An arginine follows a pair of glycines in a surface loop of the bacterial enzyme ureidoglycolate lyase, offering a long, positively charged side chain next to a stretch of almost bare backbone. This enzyme was the target, and the binder was a 72-residue minibinder with two helices. All structures and outcomes here were model predictions, so experiments might show different effects on binding.

Target sequence: MRIEIKPKPLTREAFKKFGEVIEKEGRESMIINRGSAEKFYEVCNMDANEKGVKSILHIYIGKGREFPLHINMLEKHPYFSQTFVPRSKEPFYCVVALGGREPDLSTLEIFKTNGDQGVHLNRGTWHFPLICIEDKQEFIVLDGVGINLDEKKVIECVEYNMQDKEIFLIKD

Starting binder: SEEEIEELRELLEMLRDVREDLQADLAAPEAEPDDPDSRLMAPVLRENIEDLEEHIAEYEAELEEAEREAAQ

Here is the predicted structure of the unmutated complex.
Amino acid sequence: MRIEIKPKPLTREAFKKFGEVIEKEGRESMIINRGSAEKFYEVCNMDANEKGVKSILHIYIGKGREFPLHINMLEKHPYFSQTFVPRSKEPFYCVVALGGREPDLSTLEIFKTNGDQGVHLNRGTWHFPLICIEDKQEFIVLDGVGINLDEKKVIECVEYNMQDKEIFLIKD
Amino acid sequence: SEEEIEELRELLEMLRDVREDLQADLAAPEAEPDDPDSRLMAPVLRENIEDLEEHIAEYEAELEEAEREAAQ
């Protein structure tokens, strides 16, 4: 059976079991540096492993997707969190689920950002890779140290094939 | 090789630190077993810890073998 899902607005309350929303709306701030800046506090806990995991910063340039988009796989990063901070005002979509060895599809949710939001995915959150609406949307992406001894030893990304599921994201 | 041994030791140190972090992450959901989100999250975290422990054991065995071969 084909299932078509419209995304819902990204909010901190709706997203909190998957991760955190990076936004200034609704957060406290203080004027600092003798008036030269406004600091918004505690937007996101990076979940850094201070004792051995190093944070790595990447720049992603995404390709606009075609819709309806087949959600044909999910992935997770069991050992580190992952953060996407857009460098522009275009919204994007975020597909997430909970689950252990396999995603629990009854928890699958799809969100649309509002142009002023990034997302932080908790360790082990199942998700679809970056979904851009427009071509060449740029993101700052932070994740943990990828320790790659060789192709047989890297367990930094776990994939789940959903090609046989007829689940589609409808552009809103 | 000595490079392989060093890489395995470094990987194991990192994985053991991640295990501590996952165990700490599990504390809050386990303290609130009636919360709906906690009921979803605790089994997931336990399963991820179990998977990590299996990988640690595999790399520990691999390191022991590499160290044994280097000693010959």
């Amino acid at each position: 059976m084909r299932i078509e899902i419209k995304p819902k607005p990204l909010t901190r309350e709706a997203f909190k079991k998957f991760g955190e929303v990076i936004e200034k709306e609704g957060r406290e701030s203080m004027i600092i540096n003798r008036g030269s800046a406004e600091k918004f506090y505690e937007v996101c806990n990076m979940d850094a492993n201070e004792k051995g995991v190093k944070s790595i910063l990447h720049i992603y340039i995404g390709k606009g997707r075609e819709f309806p988009l087949h959600i044909n796989m999910l992935e997770k990063h069991p050992y580190f969190s992952q953060t996407f901070v857009p460098r522009s005002k275009e919204p994007f979509y975020c597909v997430v689920a909970l689950g252990g060895r396999e995603p629990d599809l009854s928890t699958l949710e799809i969100f649309k950002t509002n142009g002023d939001q990034g997302v932080h995915l908790n360790r082990g959150t199942w998700h679809f890779p970056l979904i851009c609406i427009e071509d060449k949307q740029e993101f700052i992406v932070l994740d943990g140290v990828g320790i790659n001894l060789d192709e047989k030893k890297v367990i930094e990304c776990v994939e789940y094939n959903m090609q046989d599921k007829e689940i589609f994201l409808i552009k809103d | 090789s000595e490079e392989e041994i060093e890489e395995l030791r470094e990987l194991l140190e990192m994985l053991r630190d991640v295990r501590e972090d996952l165990q700490a992450d599990l504390a809050a959901p386990e303290a609130e077993p009636d919360d709906p989100d906690s009921r979803l999250m605790a089994p997931v975290l336990r399963e991820n810890i179990e998977d990590l422990e299996e990988h640690i054991a595999e790399y520990e065995a691999e390191l022991e073998e590499a160290e044994r071969e280097a000693a010959q």

Each candidate was made from the parent, meaning the best design so far, and compared with it. The starting binder, which the model could not place on the target with confidence, was the first parent.

The first candidate carried D37Y, in helix 2, and was less likely to bind, by the model. Neither the aspartate nor the tyrosine version had a reliable pose, so contacts could not explain the difference.

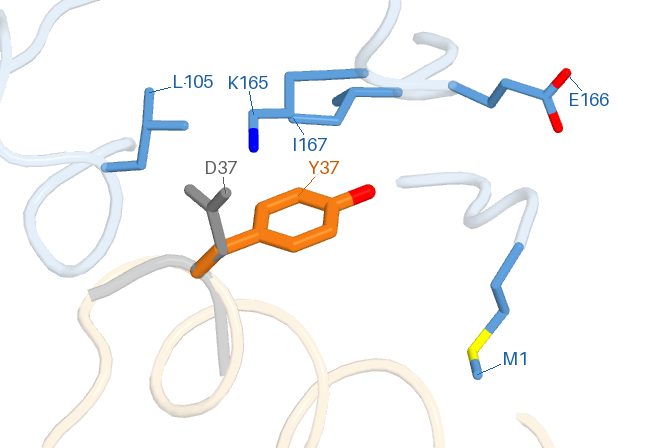
D37Y near target L105, K165 and E166, with the old binder laid onto the new pose, the old side chain in gray, the new one in orange and target residues in blue. Only one of the repeated predictions is pictured each time, with dashes for its possible hydrogen bonds; a bond that most other predictions lack is treated as absent in the text.

E4Y, near the start of helix 1, made binding more likely, by the model, and gave the new parent. The binder now had a defined position, although the tyrosine only grazed target D150. So light a contact did not readily account for the gain.

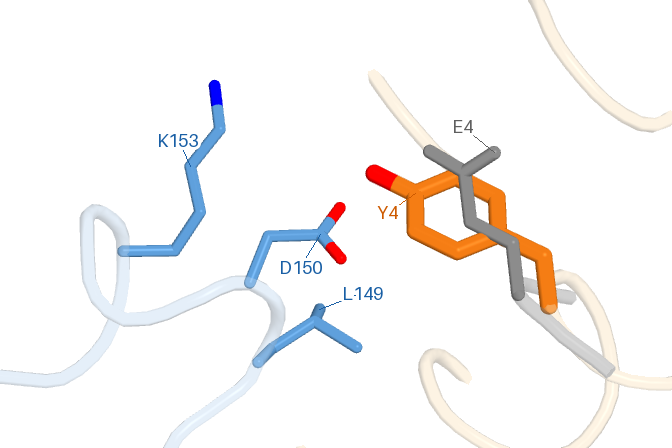
E4Y with target L149, D150 and K153.

With E47N, in helix 2, predicted binding became far less likely. The glutamate had rested on target G100 and R101, forming a hydrogen bond to the arginine's backbone and a salt bridge to its side chain. Asparagine is shorter and neutral, and the pose became uncertain, suggesting that reach, charge or both mattered here.

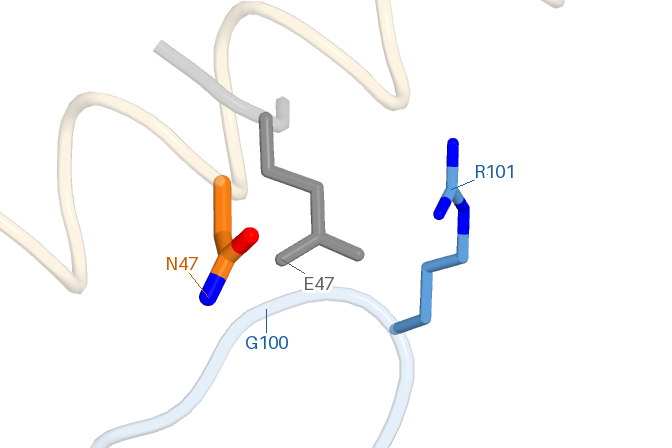
E47N with target G100 and R101.

The next candidate combined E47Q and L52S in helix 2, and the model judged it less likely to bind. Glutamine kept the length of E47 without its charge, while serine removed the leucine that had lain against target Y79. Again no reliable pose emerged, and either mutation could have been responsible.

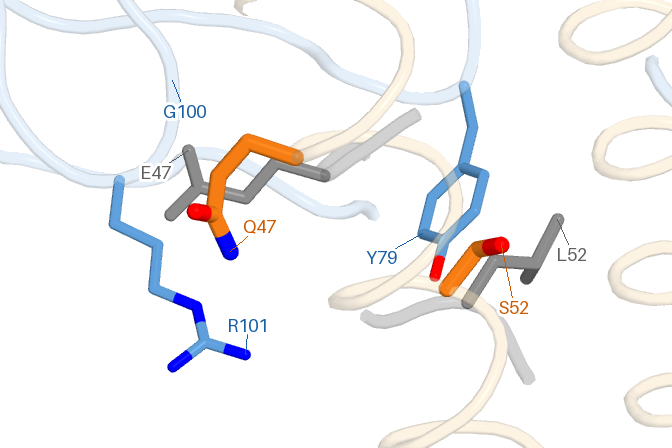
E47Q and L52S with target Y79, G100 and R101.

M41L, also in helix 2, raised the modelled likelihood of binding and was carried forward. Methionine had packed against target K17, and leucine kept that contact while also reaching L98. Its branched, nonpolar side chain probably suited the patch formed by a leucine and the hydrocarbon stem of a lysine.

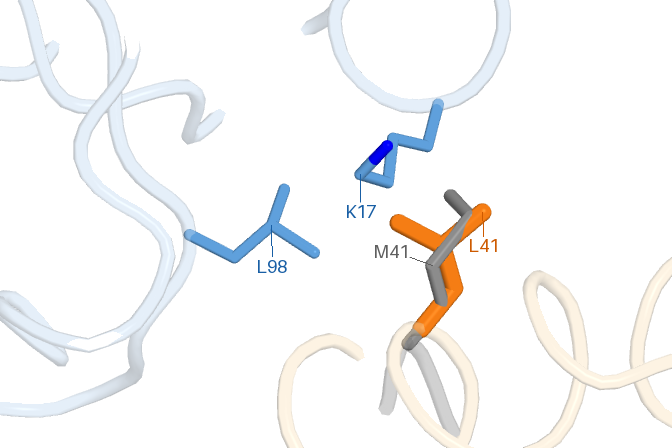
M41L with target K17 and L98.

The candidate with D25S, in helix 1, was much less likely to bind, by the model. The aspartate's salt bridge with target R123 disappeared, and serine found no lasting partner. Binder D21 also lost its hydrogen bond to the backbone of target G52, so the charge pair may have steadied this whole stretch of helix.

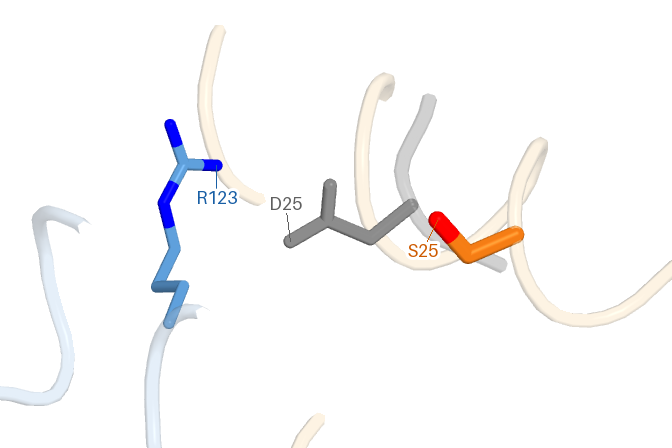
D25S with target R123.

L40V and N48Q came together in helix 2, and the predicted chance of binding fell sharply. Valine still touched target L98, as leucine had, but the longer glutamine hydrogen-bonded to the backbone of G124, whereas asparagine had bonded to K76. In helix 1, D21 gained a salt bridge with target R123 but lost its contacts with E50 and the K51 backbone, and binder E20 lost its salt bridge with K51. The binder seemed to have shifted, though neither mutation was tested alone.

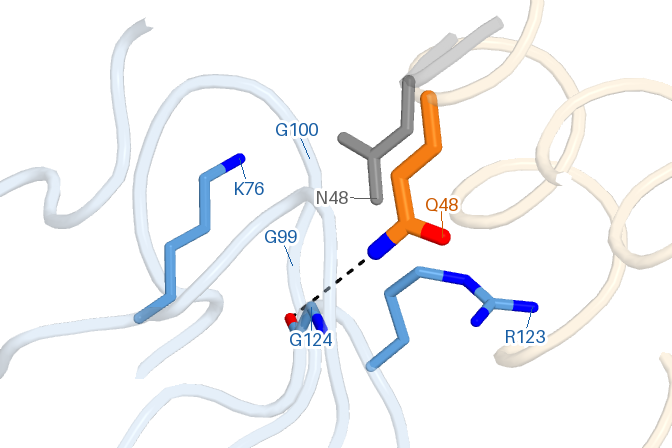
N48Q with target K76, R123 and G124.

A candidate pairing L40F with E54P was far less likely to bind, according to the model. L40 had packed against target L98, and E54, further along helix 2, had formed a salt bridge with R101. Afterward the binder could not be placed reliably. Phenylalanine may have been too bulky, and proline both removes the charge and tends to disrupt a helix, but these effects could not be separated.

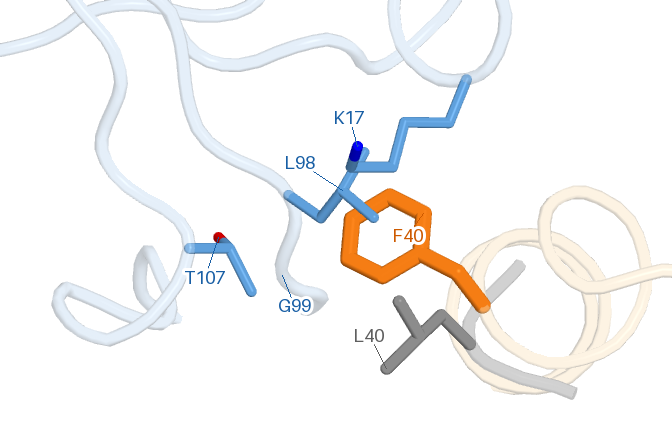
L40F with target K17, L98 and T107, the variant laid onto the earlier design's pose.

E50D, in the binder's helix 2, left binding about as likely as before in the model, and the parent was retained. Neither acid held a steady contact with the target, so shortening the side chain plausibly cost little. Binder Y59 picked up a contact with target L149, without evident benefit.

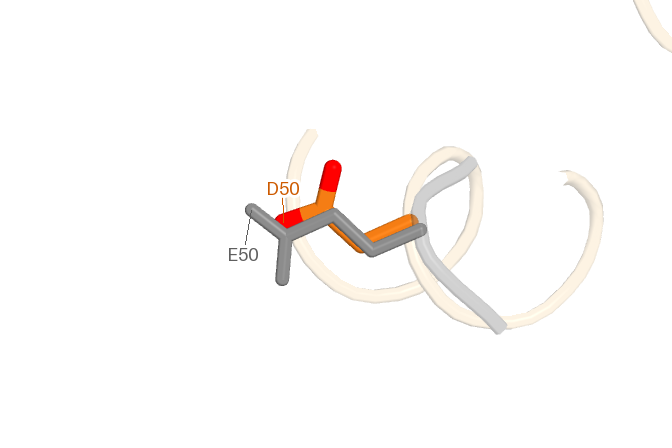
E50D, with no target residue close enough to be drawn.

For L22Y, in helix 1, the predicted likelihood of binding was essentially unchanged, and the mutation was not kept. Tyrosine packed against target R123 as leucine had, adding a hydrogen bond to the P78 backbone, and binder M14 met target Y79. However, D21 traded its contacts with target E50, K51 and G52 for a salt bridge with R123. The gains and losses may have cancelled.

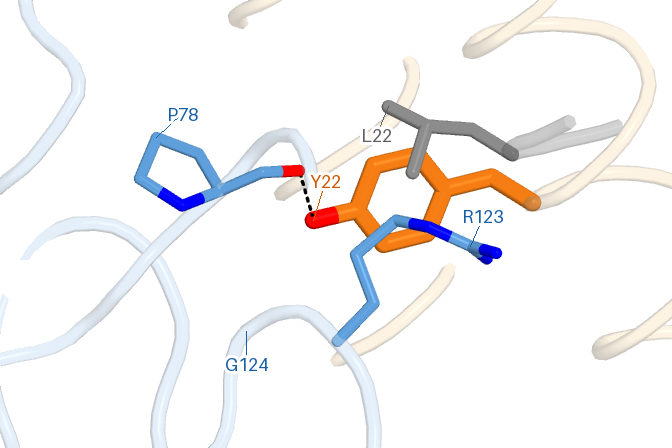
L22Y with target P78, R123 and G124.

D37R made the binder much less likely to bind, by the model. The aspartate had by now settled against target K17, and with arginine the pose was no longer dependable. Repulsion between positive side chains was a plausible cause, although the earlier tyrosine suggested that bulk or loss of the acid could also hurt.

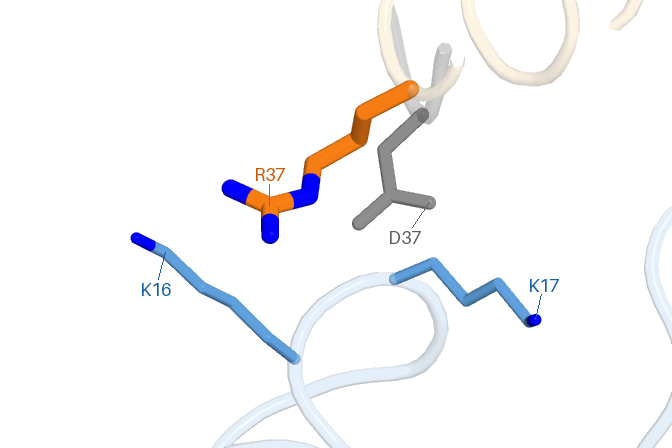
D37R with target K16 and K17.

The model rated L11W, in helix 1, less likely to bind. Leucine had packed against target V154, whereas tryptophan spread across Y79, G146, I147 and E156. The broader contact did not explain the decline, and showed that touching more of a target need not mean a better fit.

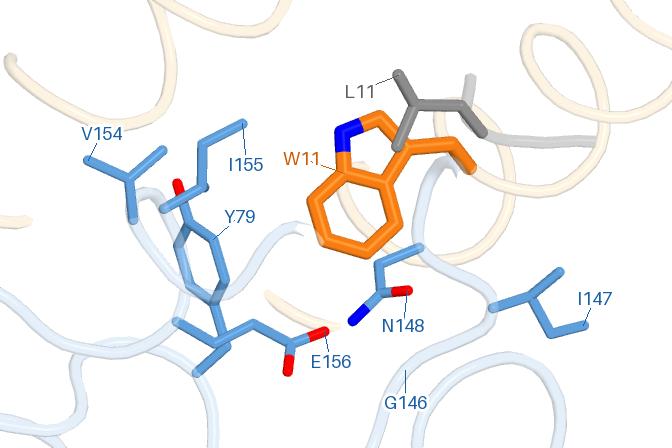
L11W with target Y79, G146, I147, V154 and E156.

Under M14E, a turn further along, modelled binding became far less likely. Methionine had brushed target G52, G146 and I147. Glutamate still skimmed G52 and I147, but binder L15 lost its packing against target Y79. A charge was probably costly in these largely nonpolar surroundings, where it found no partner.

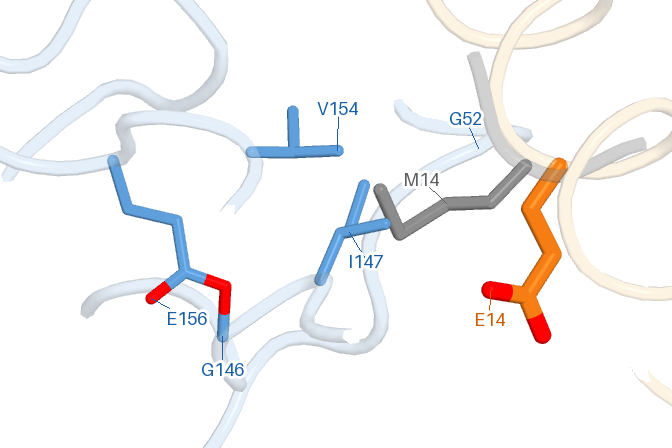
M14E with target G52, G146 and I147.

E62M, late in helix 2, yielded a candidate more likely to bind, by the model, and it became the parent. Glutamate had made no lasting contact. Methionine touched target L149 only lightly, but binder Y4 and Y59 now packed against that leucine too, suggesting that a small hydrophobic cluster had formed around it.

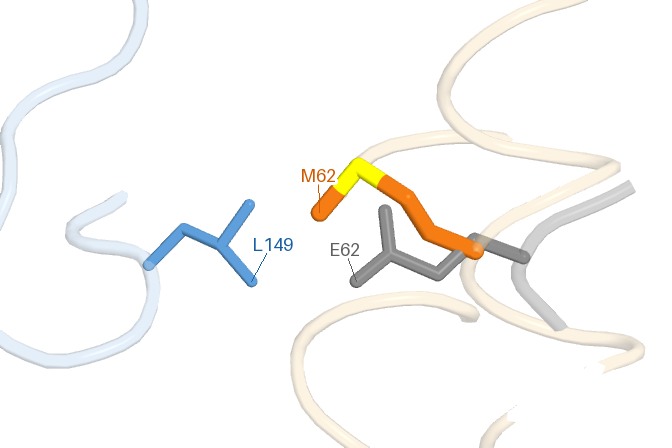
E62M with target L149.

D51E, in the middle of helix 2, lowered the predicted chance of binding. Aspartate had formed a salt bridge with target R101, whereas the longer glutamate paired with K76 and merely packed against R101. Binder E20 also lost its salt bridge with target K51. Since the charge was unchanged, side-chain length appeared to decide the partner.

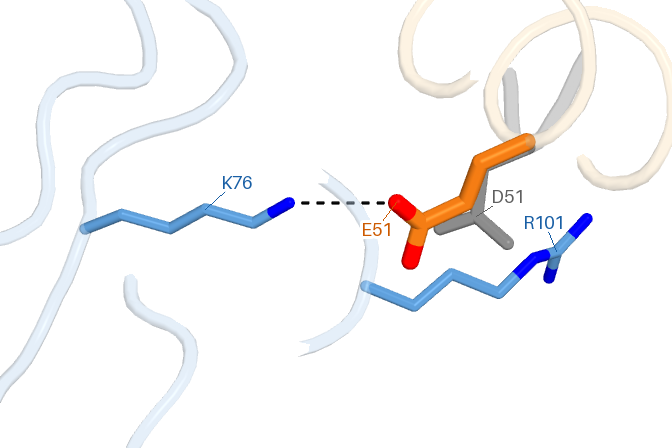
D51E with target K76 and R101.

The E20A candidate, altered in helix 1, came out less likely to bind in the model. Alanine could not replace the salt bridge with target K51, and binder V18 and D21 both lost contact with G52. The glutamate may have helped hold this target loop against the helix.

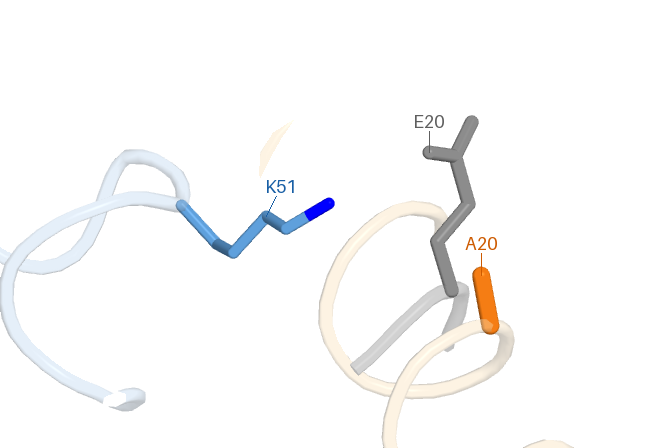
E20A with target K51.

With L15M in helix 1 and V44A in helix 2, the binder was more likely to bind, by the model, and both mutations were kept. Leucine had packed against target Y79, while methionine lightly touched I147 and I155. Alanine stayed against target G99, as valine had. Binder L22 now met target Y79 and H55 met I155, while the L11 contact with V154, the L41 contact with L98 and the E47 salt bridge with R101 were lost. A smaller residue facing glycine may have let the helices settle differently, but neither mutation could be credited alone.

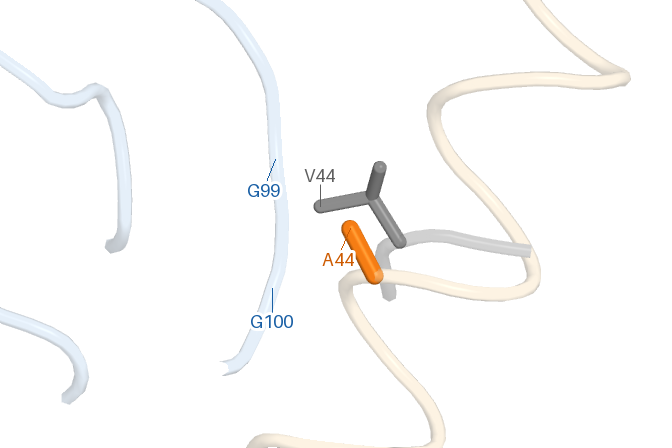
V44A with target G99 and G100.

That candidate was the best overall, carrying E4Y, L15M, M41L, V44A and E62M. By the model, it was far more likely to bind than the starting design, and its interface was predicted with confidence.

Final binder: SEEYIEELRELLEMMRDVREDLQADLAAPEAEPDDPDSRLLAPALRENIEDLEEHIAEYEAMLEEAEREAAQ

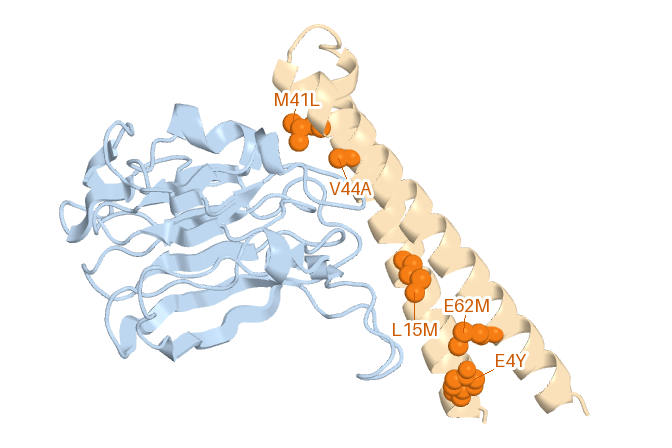
The final complex, with the target in pale blue, the binder in pale orange and side chains that differ from the start as orange spheres.

For this target, the predictions favored acidic side chains facing its basic residues. Binder D25 paired with target R123, E58 with K153, and E50 and D51 with R101, against which E47 packed and made a backbone hydrogen bond. D37 lay against target K17, and N48 hydrogen-bonded to K76. D21 bonded to the backbone of target K51 and G52, and nearby E20 was preferred to alanine.

Nonpolar packing supplied the rest. Binder V18, L22 and L52 covered target Y79, L40 met L98, and the small A44 faced G99. L11 lay against target I147 and L149, Y59 against L149 and K153, and H55 against I155. The predictions also favored tyrosine at binder position 4, leucine at 41 and methionine at 62, although none held a firm contact in the final complex. They argued against removing the acids at 20, 25, 37 or 47, lengthening the aspartate at 51, placing tryptophan at 11, or putting glutamate at 14.